# A nanobody against Parachlamydiales acylphosphatase

The most distinctive residue of this site is an arginine, standing at the start of a helix just after a glycine-rich loop. It belongs to the target, an acylphosphatase from Parachlamydiales, and the binder is a nanobody. Structures and outcomes here are all computed, with each substitution's effect inferred from a predicted complex rather than measured.

Target: MEHSSQDVYEMHAIVKGEVQGVGFRALTRYQAQGLGLRGTVRNLSDGTVEIYAQGSKQRLEELIQKLKEEALPGQIEEASIEYFPIEQCHDDFRILH

Starting nanobody: EVQLVESGGGVVQPGGSLRLSCAASGSIPRIGAMAWYRQAPGKQRELVALINSGGGTFSADSVKGRFTISRVNAKDTVYLQMNSLRPEDTALYYCYMEEIAGGGVYDYWGQGTLVTVSS

The predicted pose of the binder on its target:
């Protein structure tokens, strides 16, 4: 978890598009770790991918931008994003099954 | 039961090259992404390189310019060409494939092939 005088949040994102079976979870973890973010990523049964990520809003927005630009250009059709206070800190970024 | 079988690991001097390969032991109806991960003793398994079904590739920053992933879809096979090897590349290298099935996605992992880079 980043330690900063800036506010930190938990982002909950639901990502729609061609996002399962294309390595999206692996790339999400890689990018999140590089940004110092903690949380989880998993496939949902409806074909979407769910991300929980914890960090500064700037780093959370950067994660989403990197996924759109580097990992899956043109494959993300929609991302539903909400921000919440952190209730339970994660110590790493994991792929859940 | 389908298994992934890696090969091509071994001992090599710094600056050397190795080519890893990985094939499924049976038929996987539709494979999406294929990847290589590695795990050094005492460290977390980390993504090395990934190739999707359309041929797009991604490589970890630590291996960019040195490692190249490729695939042959007709054989359900993925390769990792490793050039300019360094001692920090020493690890157990795992093959990974994602199957696209009807309403879901299944993950397949290999047992690993050891790469040791030392003088």
């Amino acid at each position: 978890m980043e330690h900063s005088s800036q506010d930190v949040y938990e982002m909950h994102a639901i990502v729609k598009g061609e996002v399962q079976g294309v390595g999206f979870r692996a790339l999400t973890r890689y990018q999140a770790q590089g940004l110092g973010l903690r949380g989880t990523v998993r496939n949902l049964s409806d074909g979407t991918v769910e991300i929980y990520a914890q960090g500064s809003k700037q780093r959370l927005e950067e994660l989403i931008q990197k996924l759109k630009e580097e990992a899956l250009p043109g494959q993300i059709e929609e991302a539903s994003i909400e921000y919440f206070p952190i209730e339970q800190c994660h110590d790493d970024f994991r792929i859940l099954h | 039961e389908v298994q992934l079988v890696e090969s091509g690991g071994g001992v090599v001097q710094p600056g050397g090259s190795l080519r890893l390969s990985c094939a499924a032991s049976g038929s996987i109806p539709r494979i999406g992404a294929m990847a290589w991960y590695r795990q050094a003793p005492g460290k977390q398994r980390e993504l090395v390189a990934l190739i999707n079904s359309g041929g797009g590739t991604f490589s970890a920053d630590s291996v960019k310019g040195r490692f190249t992933i490729s695939r042959v879809n007709a054989k359900d096979t993925v390769y990792l060409q490793m050039n300019s090897l360094r001692p920090e590349d020493t690890a157990l290298y795992y093959c990974y494939m994602e199957e696209i099935a009807g309403g879901g996605v299944y993950d397949y992992w290999g047992q690993g092939t050891l790469v040791t880079v030392s003088s």

Numbering runs sequentially along each chain, not by an antibody scheme. The arginine is target R25, and the loop before it includes G21, V22 and G23. Each mutant is built on and compared with the reference, the best design so far, which is initially the starting nanobody.

## 1. F58L

Once F58L is introduced, the nanobody is predicted to be a weaker binder. In CDR2, F58 lies against L27 and Y30 of the target helix, whereas leucine keeps only L27. The aromatic ring probably supplies the breadth needed to cover both. The reference stands.

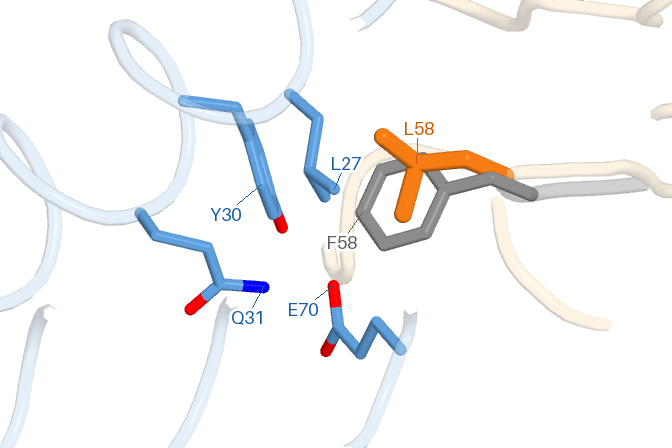
F58L beside target L27, Y30, Q31 and E70, with the old side chain gray, the new one orange and target residues blue. In every panel, a dashed line is a polar contact in that particular model; some don't hold up in repeat predictions, and the text doesn't count them.

## 2. G32N+L50N+D107L

With G32N+L50N+D107L, predicted binding is far looser, and the mutant is dropped. In the reference, G32 of CDR1 grazes target G21, L50 of CDR2 rests on G23, and D107 of CDR3 forms a salt bridge with R25 and a hydrogen bond with H97. Leucine can make neither polar interaction, but the mutant has no reliable docked position, so the damage cannot be apportioned.

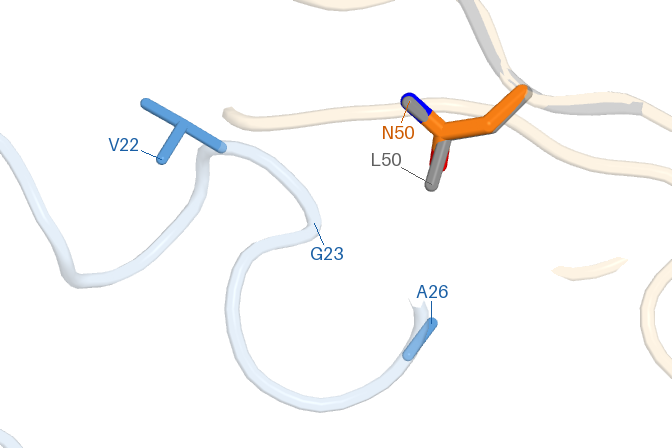
L50N near target V22, G23 and A26, with the mutant laid onto the reference pose.

## 3. A33Y+F58M+I100Y

After A33Y+F58M+I100Y, the nanobody is expected to hold the target far more loosely than the reference does. In CDR1, A33 touches target V22 and hydrogen-bonds to G21, backbone to backbone; tyrosine contacts V22 and G23 but loses that bond. M58, like leucine, misses target Y30. In CDR3, position 100 trades packing on G21 for a hydrogen bond to target N43.

The disturbance spreads: binder E98 loses its bond to the G23 backbone, and D107 its salt bridge to R25. Target E70 gains a salt bridge with binder K64 but also approaches the like-charged D61. This suggests a shifted binder, and none of the substitutions is kept.

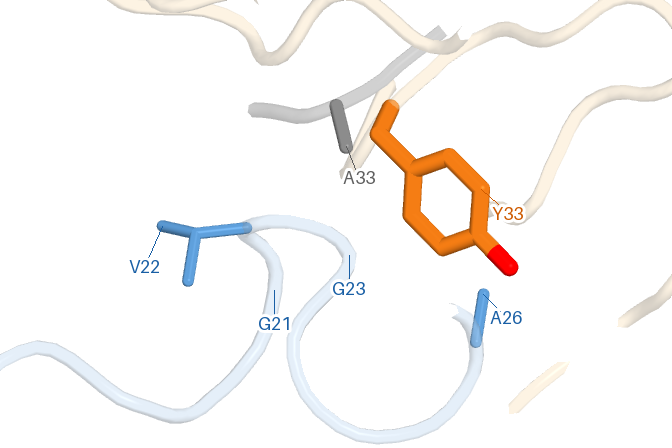
A33Y beside target G21, V22, G23 and A26.

## 4. A33L+F58R

For A33L+F58R, predicted binding worsens sharply, and the reference stays. No dependable pose emerges to compare with A33 on the target's G21 and V22, or F58 on its L27 and Y30. Leucine may crowd the loop, and arginine may suit the hydrophobic helix face poorly, but either could be responsible.

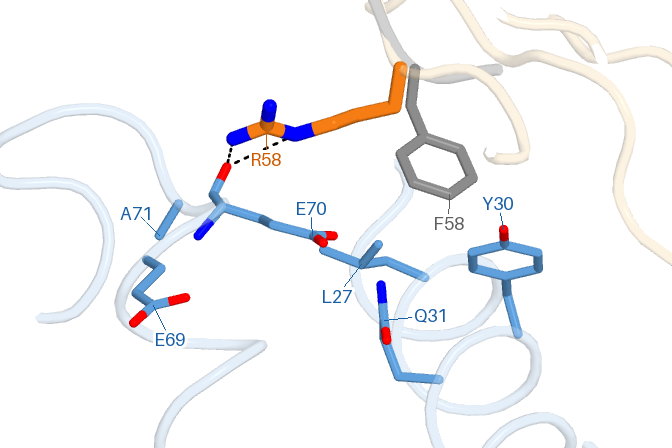
F58R near target L27, Y30, Q31 and E70.

## 5. G54W+G56N

Judged against the reference, G54W+G56N has a firmer predicted hold. Neither CDR2 glycine makes a lasting target contact. W54 now reaches target E18, V22 and Q75, while N56 still engages nothing consistently. The added surface under the indole is the likely explanation, though the two substitutions are not tested apart. This mutant becomes the reference.

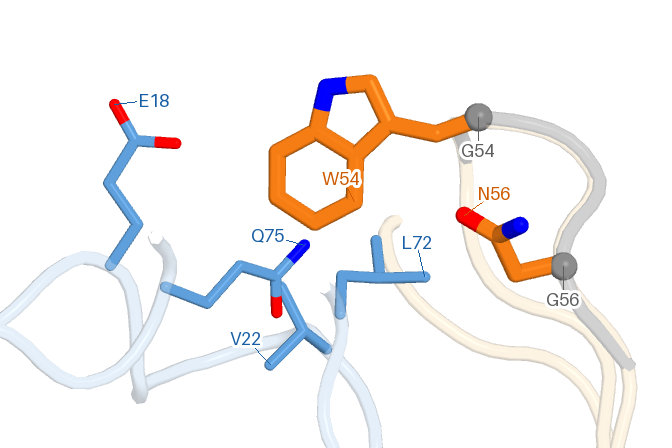
G54W+G56N with target E18, V22, L72 and Q75.

## 6. P29G

Set beside the new reference, P29G is predicted to bind tighter. This CDR1 position has no persistent target contact as either proline or glycine, so the contacts do not explain the gain. A freer backbone might let the loop settle better. P29G is carried forward.

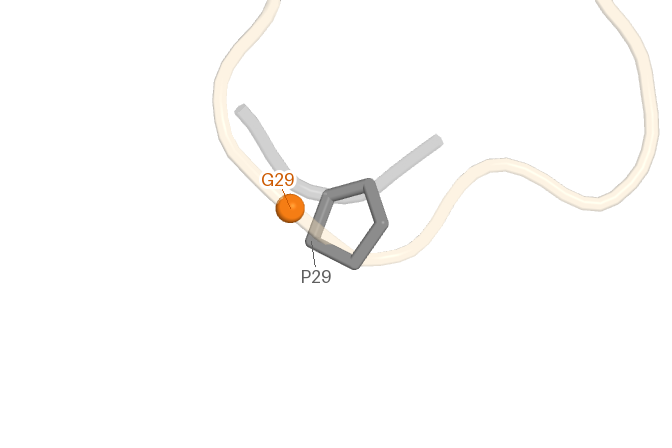
P29G, with no target residue close enough to be drawn.

## 7. S53G

Once S53G is introduced, the binder is predicted to be neither tighter nor weaker. Neither residue at this CDR2 position stays in touch with the target, so the serine side chain apparently matters little in this setting. The reference keeps S53.

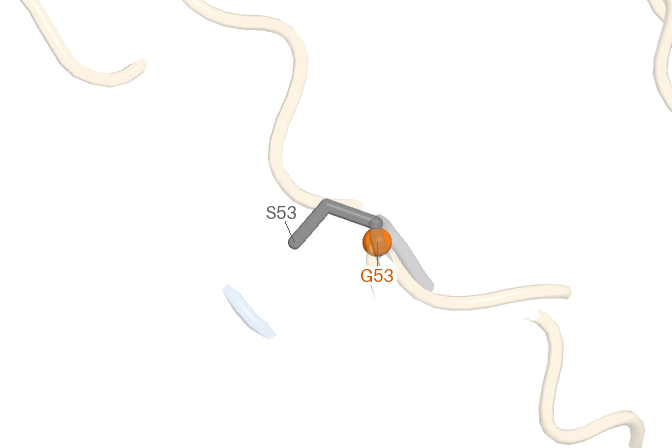
S53G, with no target residue near enough to be shown.

## 8. G32A+L50G

With G32A+L50G, the modelled binding is far looser, and no trustworthy pose is found. In the reference, G32 skims target G21 and L50 covers G23 and L27. Removing the leucine could leave a cavity, while even a methyl at position 32 could crowd the loop. Both substitutions are discarded.

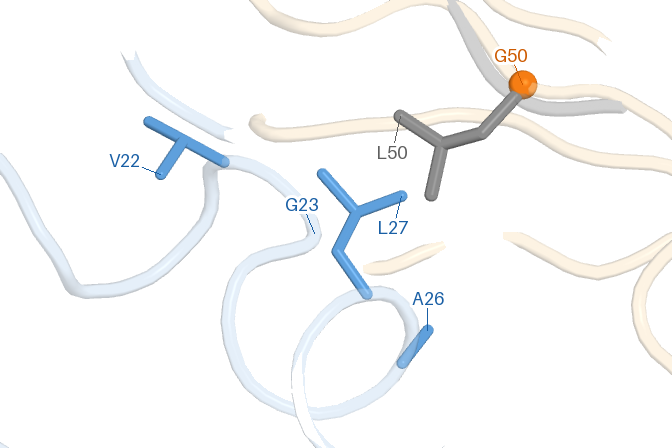
L50G near target V22, G23, A26 and L27, with the mutant overlaid on the reference pose.

## 9. G32F+L50R

After G32F+L50R, the expected hold is far looser than the reference's, again without a credible pose. A ring replaces the glycine next to target G21, and a charge replaces the leucine on G23 and L27. Both are plausible liabilities, but G32 never changes without L50, so its own tolerance is unknown. The reference is unchanged.

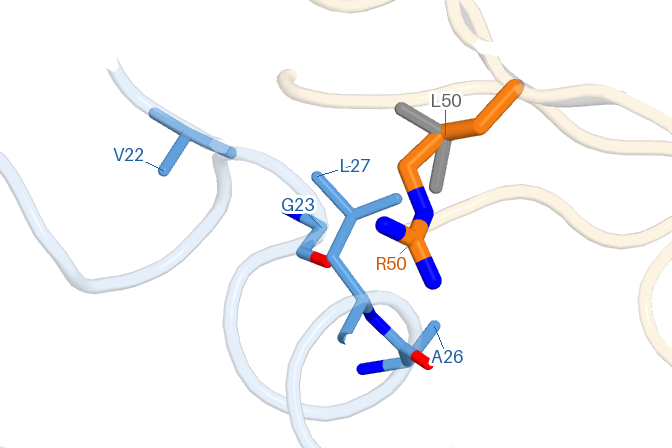
L50R near target V22, G23, A26 and L27, with the mutant placed on the reference pose.

## 10. R30S+N52F+S53G

For R30S+N52F+S53G, predicted binding improves. In CDR2, N52 only brushes target V22 and L72, whereas F52 settles against G23, L27 and E70. G53 gains a main-chain hydrogen bond with V22. Binder W54 adds contacts with target F24 and E70 and a hydrogen bond to the E18 backbone, although E98 gives up its bond to G23. CDR1 position 30 stays clear of the target before and after.

Since S53G alone is neutral, I suspect the phenylalanine and glycine cooperate to seat CDR2 more closely, but R30S may contribute too. All three enter the reference.

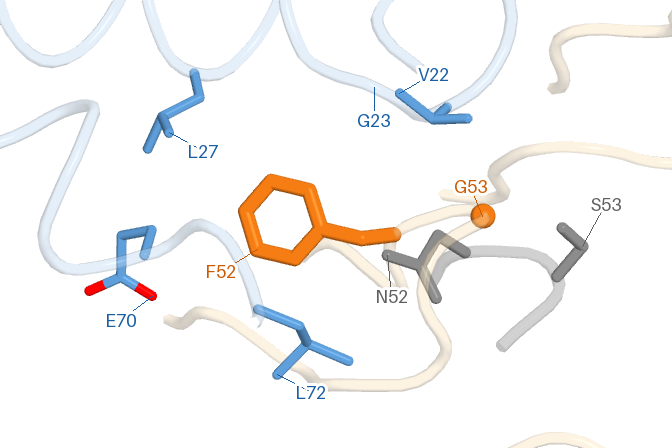
N52F+S53G with target V22, G23, L27, E70 and L72.

## 11. G53N+T57A

Judged against this reference, G53N+T57A has a far looser predicted hold. N53 touches target V22 but lacks glycine's backbone bond to it, and A57, also in CDR2, loses threonine's marginal contact with target E70. Binder F52 leaves E70, while W54 loses F24 and its bond to E18. A side chain at 53 may prop the loop away, though T57A could share the blame. Neither is retained.

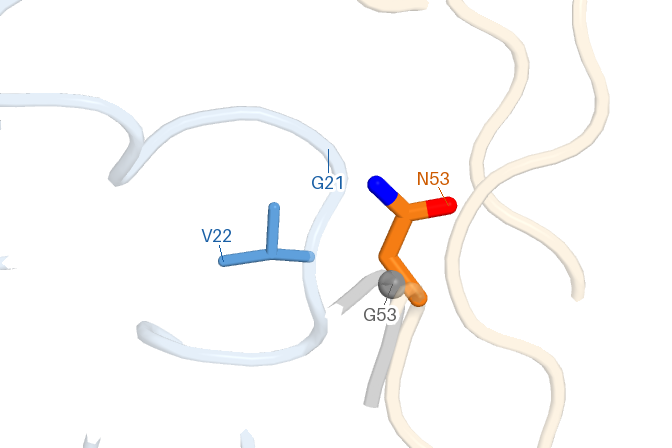
G53N beside target G21 and V22.

## 12. D107W

Compared with the reference, D107W is predicted to bind more weakly. Tryptophan leans on target H97 but forfeits aspartate's hydrogen bond to it and the salt bridge with R25. Binder F52 and W54 also lose target E70. Bulk seems a poor replacement for a carboxylate beside this arginine, and D107 stays.

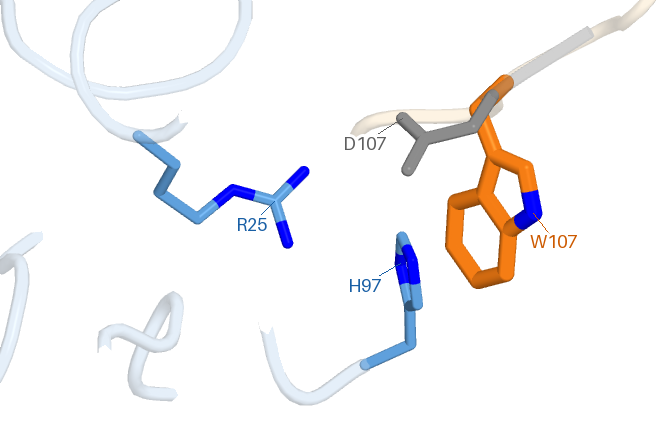
D107W with target R25 and H97.

## 13. G53L+W54T+V105L

Once G53L+W54T+V105L is introduced, the nanobody becomes a far weaker binder in the prediction. L53 loses the backbone bond to target V22. T54 keeps nothing of tryptophan's footprint on E18, V22, F24, E70, A71, L72 and Q75. In CDR3, V105 touches target Q20 and G21, but leucine touches only G21.

Binder F52 also slips off G23 and E70, and N56 loses a hydrogen bond it makes to the E70 backbone in the reference. E98 regains its bond to G23, apparently too little to offset the disengagement of CDR2. The mutant is set aside.

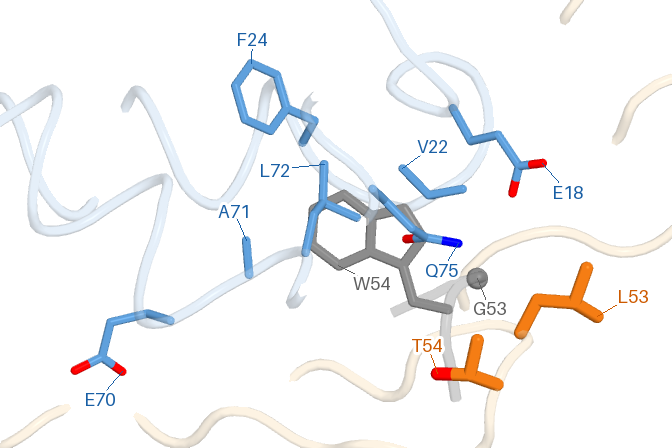
G53L+W54T with target E18, V22, F24, E70, L72 and Q75.

## 14. L50M+E98Q+V105S

With L50M+E98Q+V105S, predicted binding is looser. M50 extends leucine's contact with target G23 to A26 and L27. In CDR3, however, Q98 merely rests on G21, lacking glutamate's salt bridge to R25 and its hydrogen bond to the G21 backbone. S105 leaves Q20 and G21 and only grazes R25. Binder A33 loses its bond to G21, and F52 and W54 lose E70. The missing charge is a reasonable suspect, but it is not isolated. The reference holds.

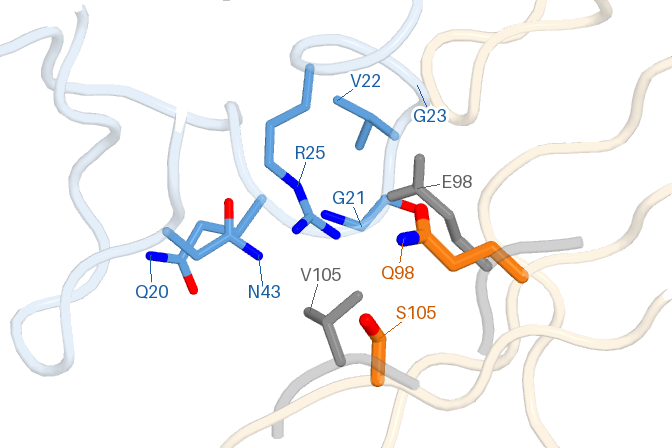
E98Q+V105S with target Q20, G21, G23 and R25.

## 15. L50N

After L50N alone, the nanobody is expected to hold on more loosely than the reference. Leucine sits against target G23, which asparagine scarcely reaches, and binder F52 and W54 again lose E70. A polar amide is probably a poor cover for this flat patch. L50N may therefore account for part of the second mutant's larger drop, although the background differs. L50 stays.

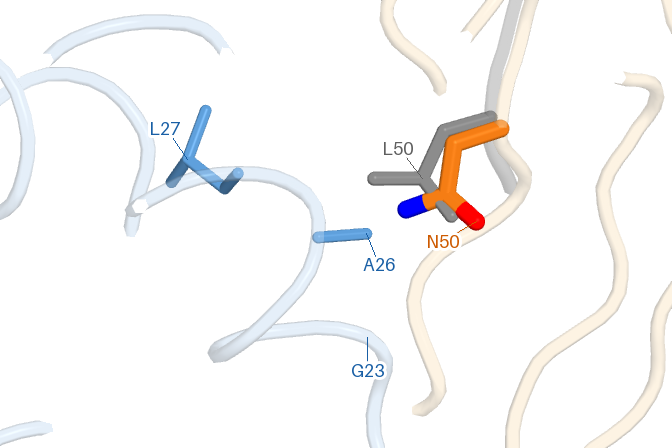
L50N beside target G23, A26 and L27.

## 16. G53S

For G53S, predicted binding worsens. Serine preserves the backbone bond to target V22 and even adds packing there, yet binder F52 loses E70, and W54 loses F24 and its bond to E18, just as in the mutant with N53. Serine and glycine are equivalent before F52 and S30 arrive, so glycine's advantage seems to depend on the closer seating of CDR2. G53 is kept.

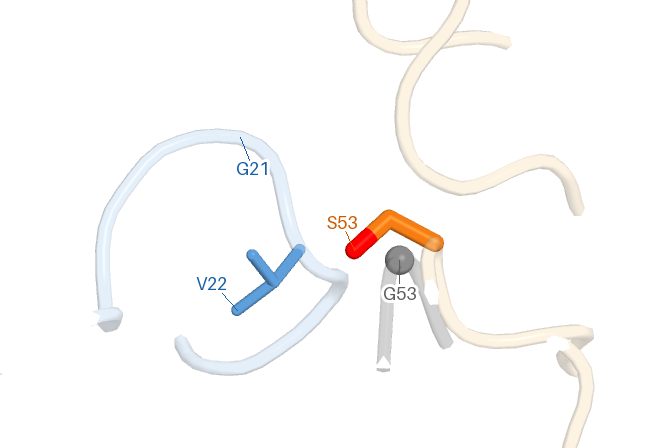
G53S beside target G21 and V22.

## What this target wants

The best design is the tenth mutant, carrying P29G+R30S+N52F+S53G+G54W+G56N. It has a confidently modelled interface and is predicted to bind far better than the starting nanobody.

Final nanobody: EVQLVESGGGVVQPGGSLRLSCAASGSIGSIGAMAWYRQAPGKQRELVALIFGWGNTFSADSVKGRFTISRVNAKDTVYLQMNSLRPEDTALYYCYMEEIAGGGVYDYWGQGTLVTVSS

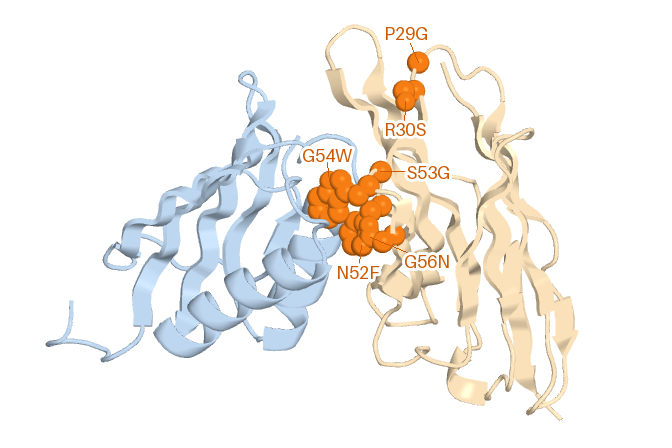
The whole final complex, with the target pale blue, the binder pale orange and side chains that differ from the start as orange spheres.

The predictions favor an aromatic CDR2: F52 on target G23, L27 and E70, W54 spread across V22, F24 and the stretch from E70 to Q75, and F58 on L27 and Y30. Once F52 and W54 are in place, they favor glycine between them, bonded to the V22 backbone. N56 bonds to the E70 backbone, and position 50 does best with hydrophobic leucine over G23. Away from the interface, glycine is preferred to proline at binder position 29.

Opposite target R25, the predictions favor acidic side chains, clearly at D107 and probably at E98. The best design also keeps small A33, bonded to the G21 backbone, with I100 and V105 against the same target loop and framework L47, A60 and D61 against target Y30.

The changes to avoid, on these predictions, are losing the ring at 58, putting a polar amide at 50, adding a side chain at 53 between the aromatics and removing the charge at 107. Enlarging G32 or A33 and shrinking W54 also look risky, though that evidence comes only from combined substitutions.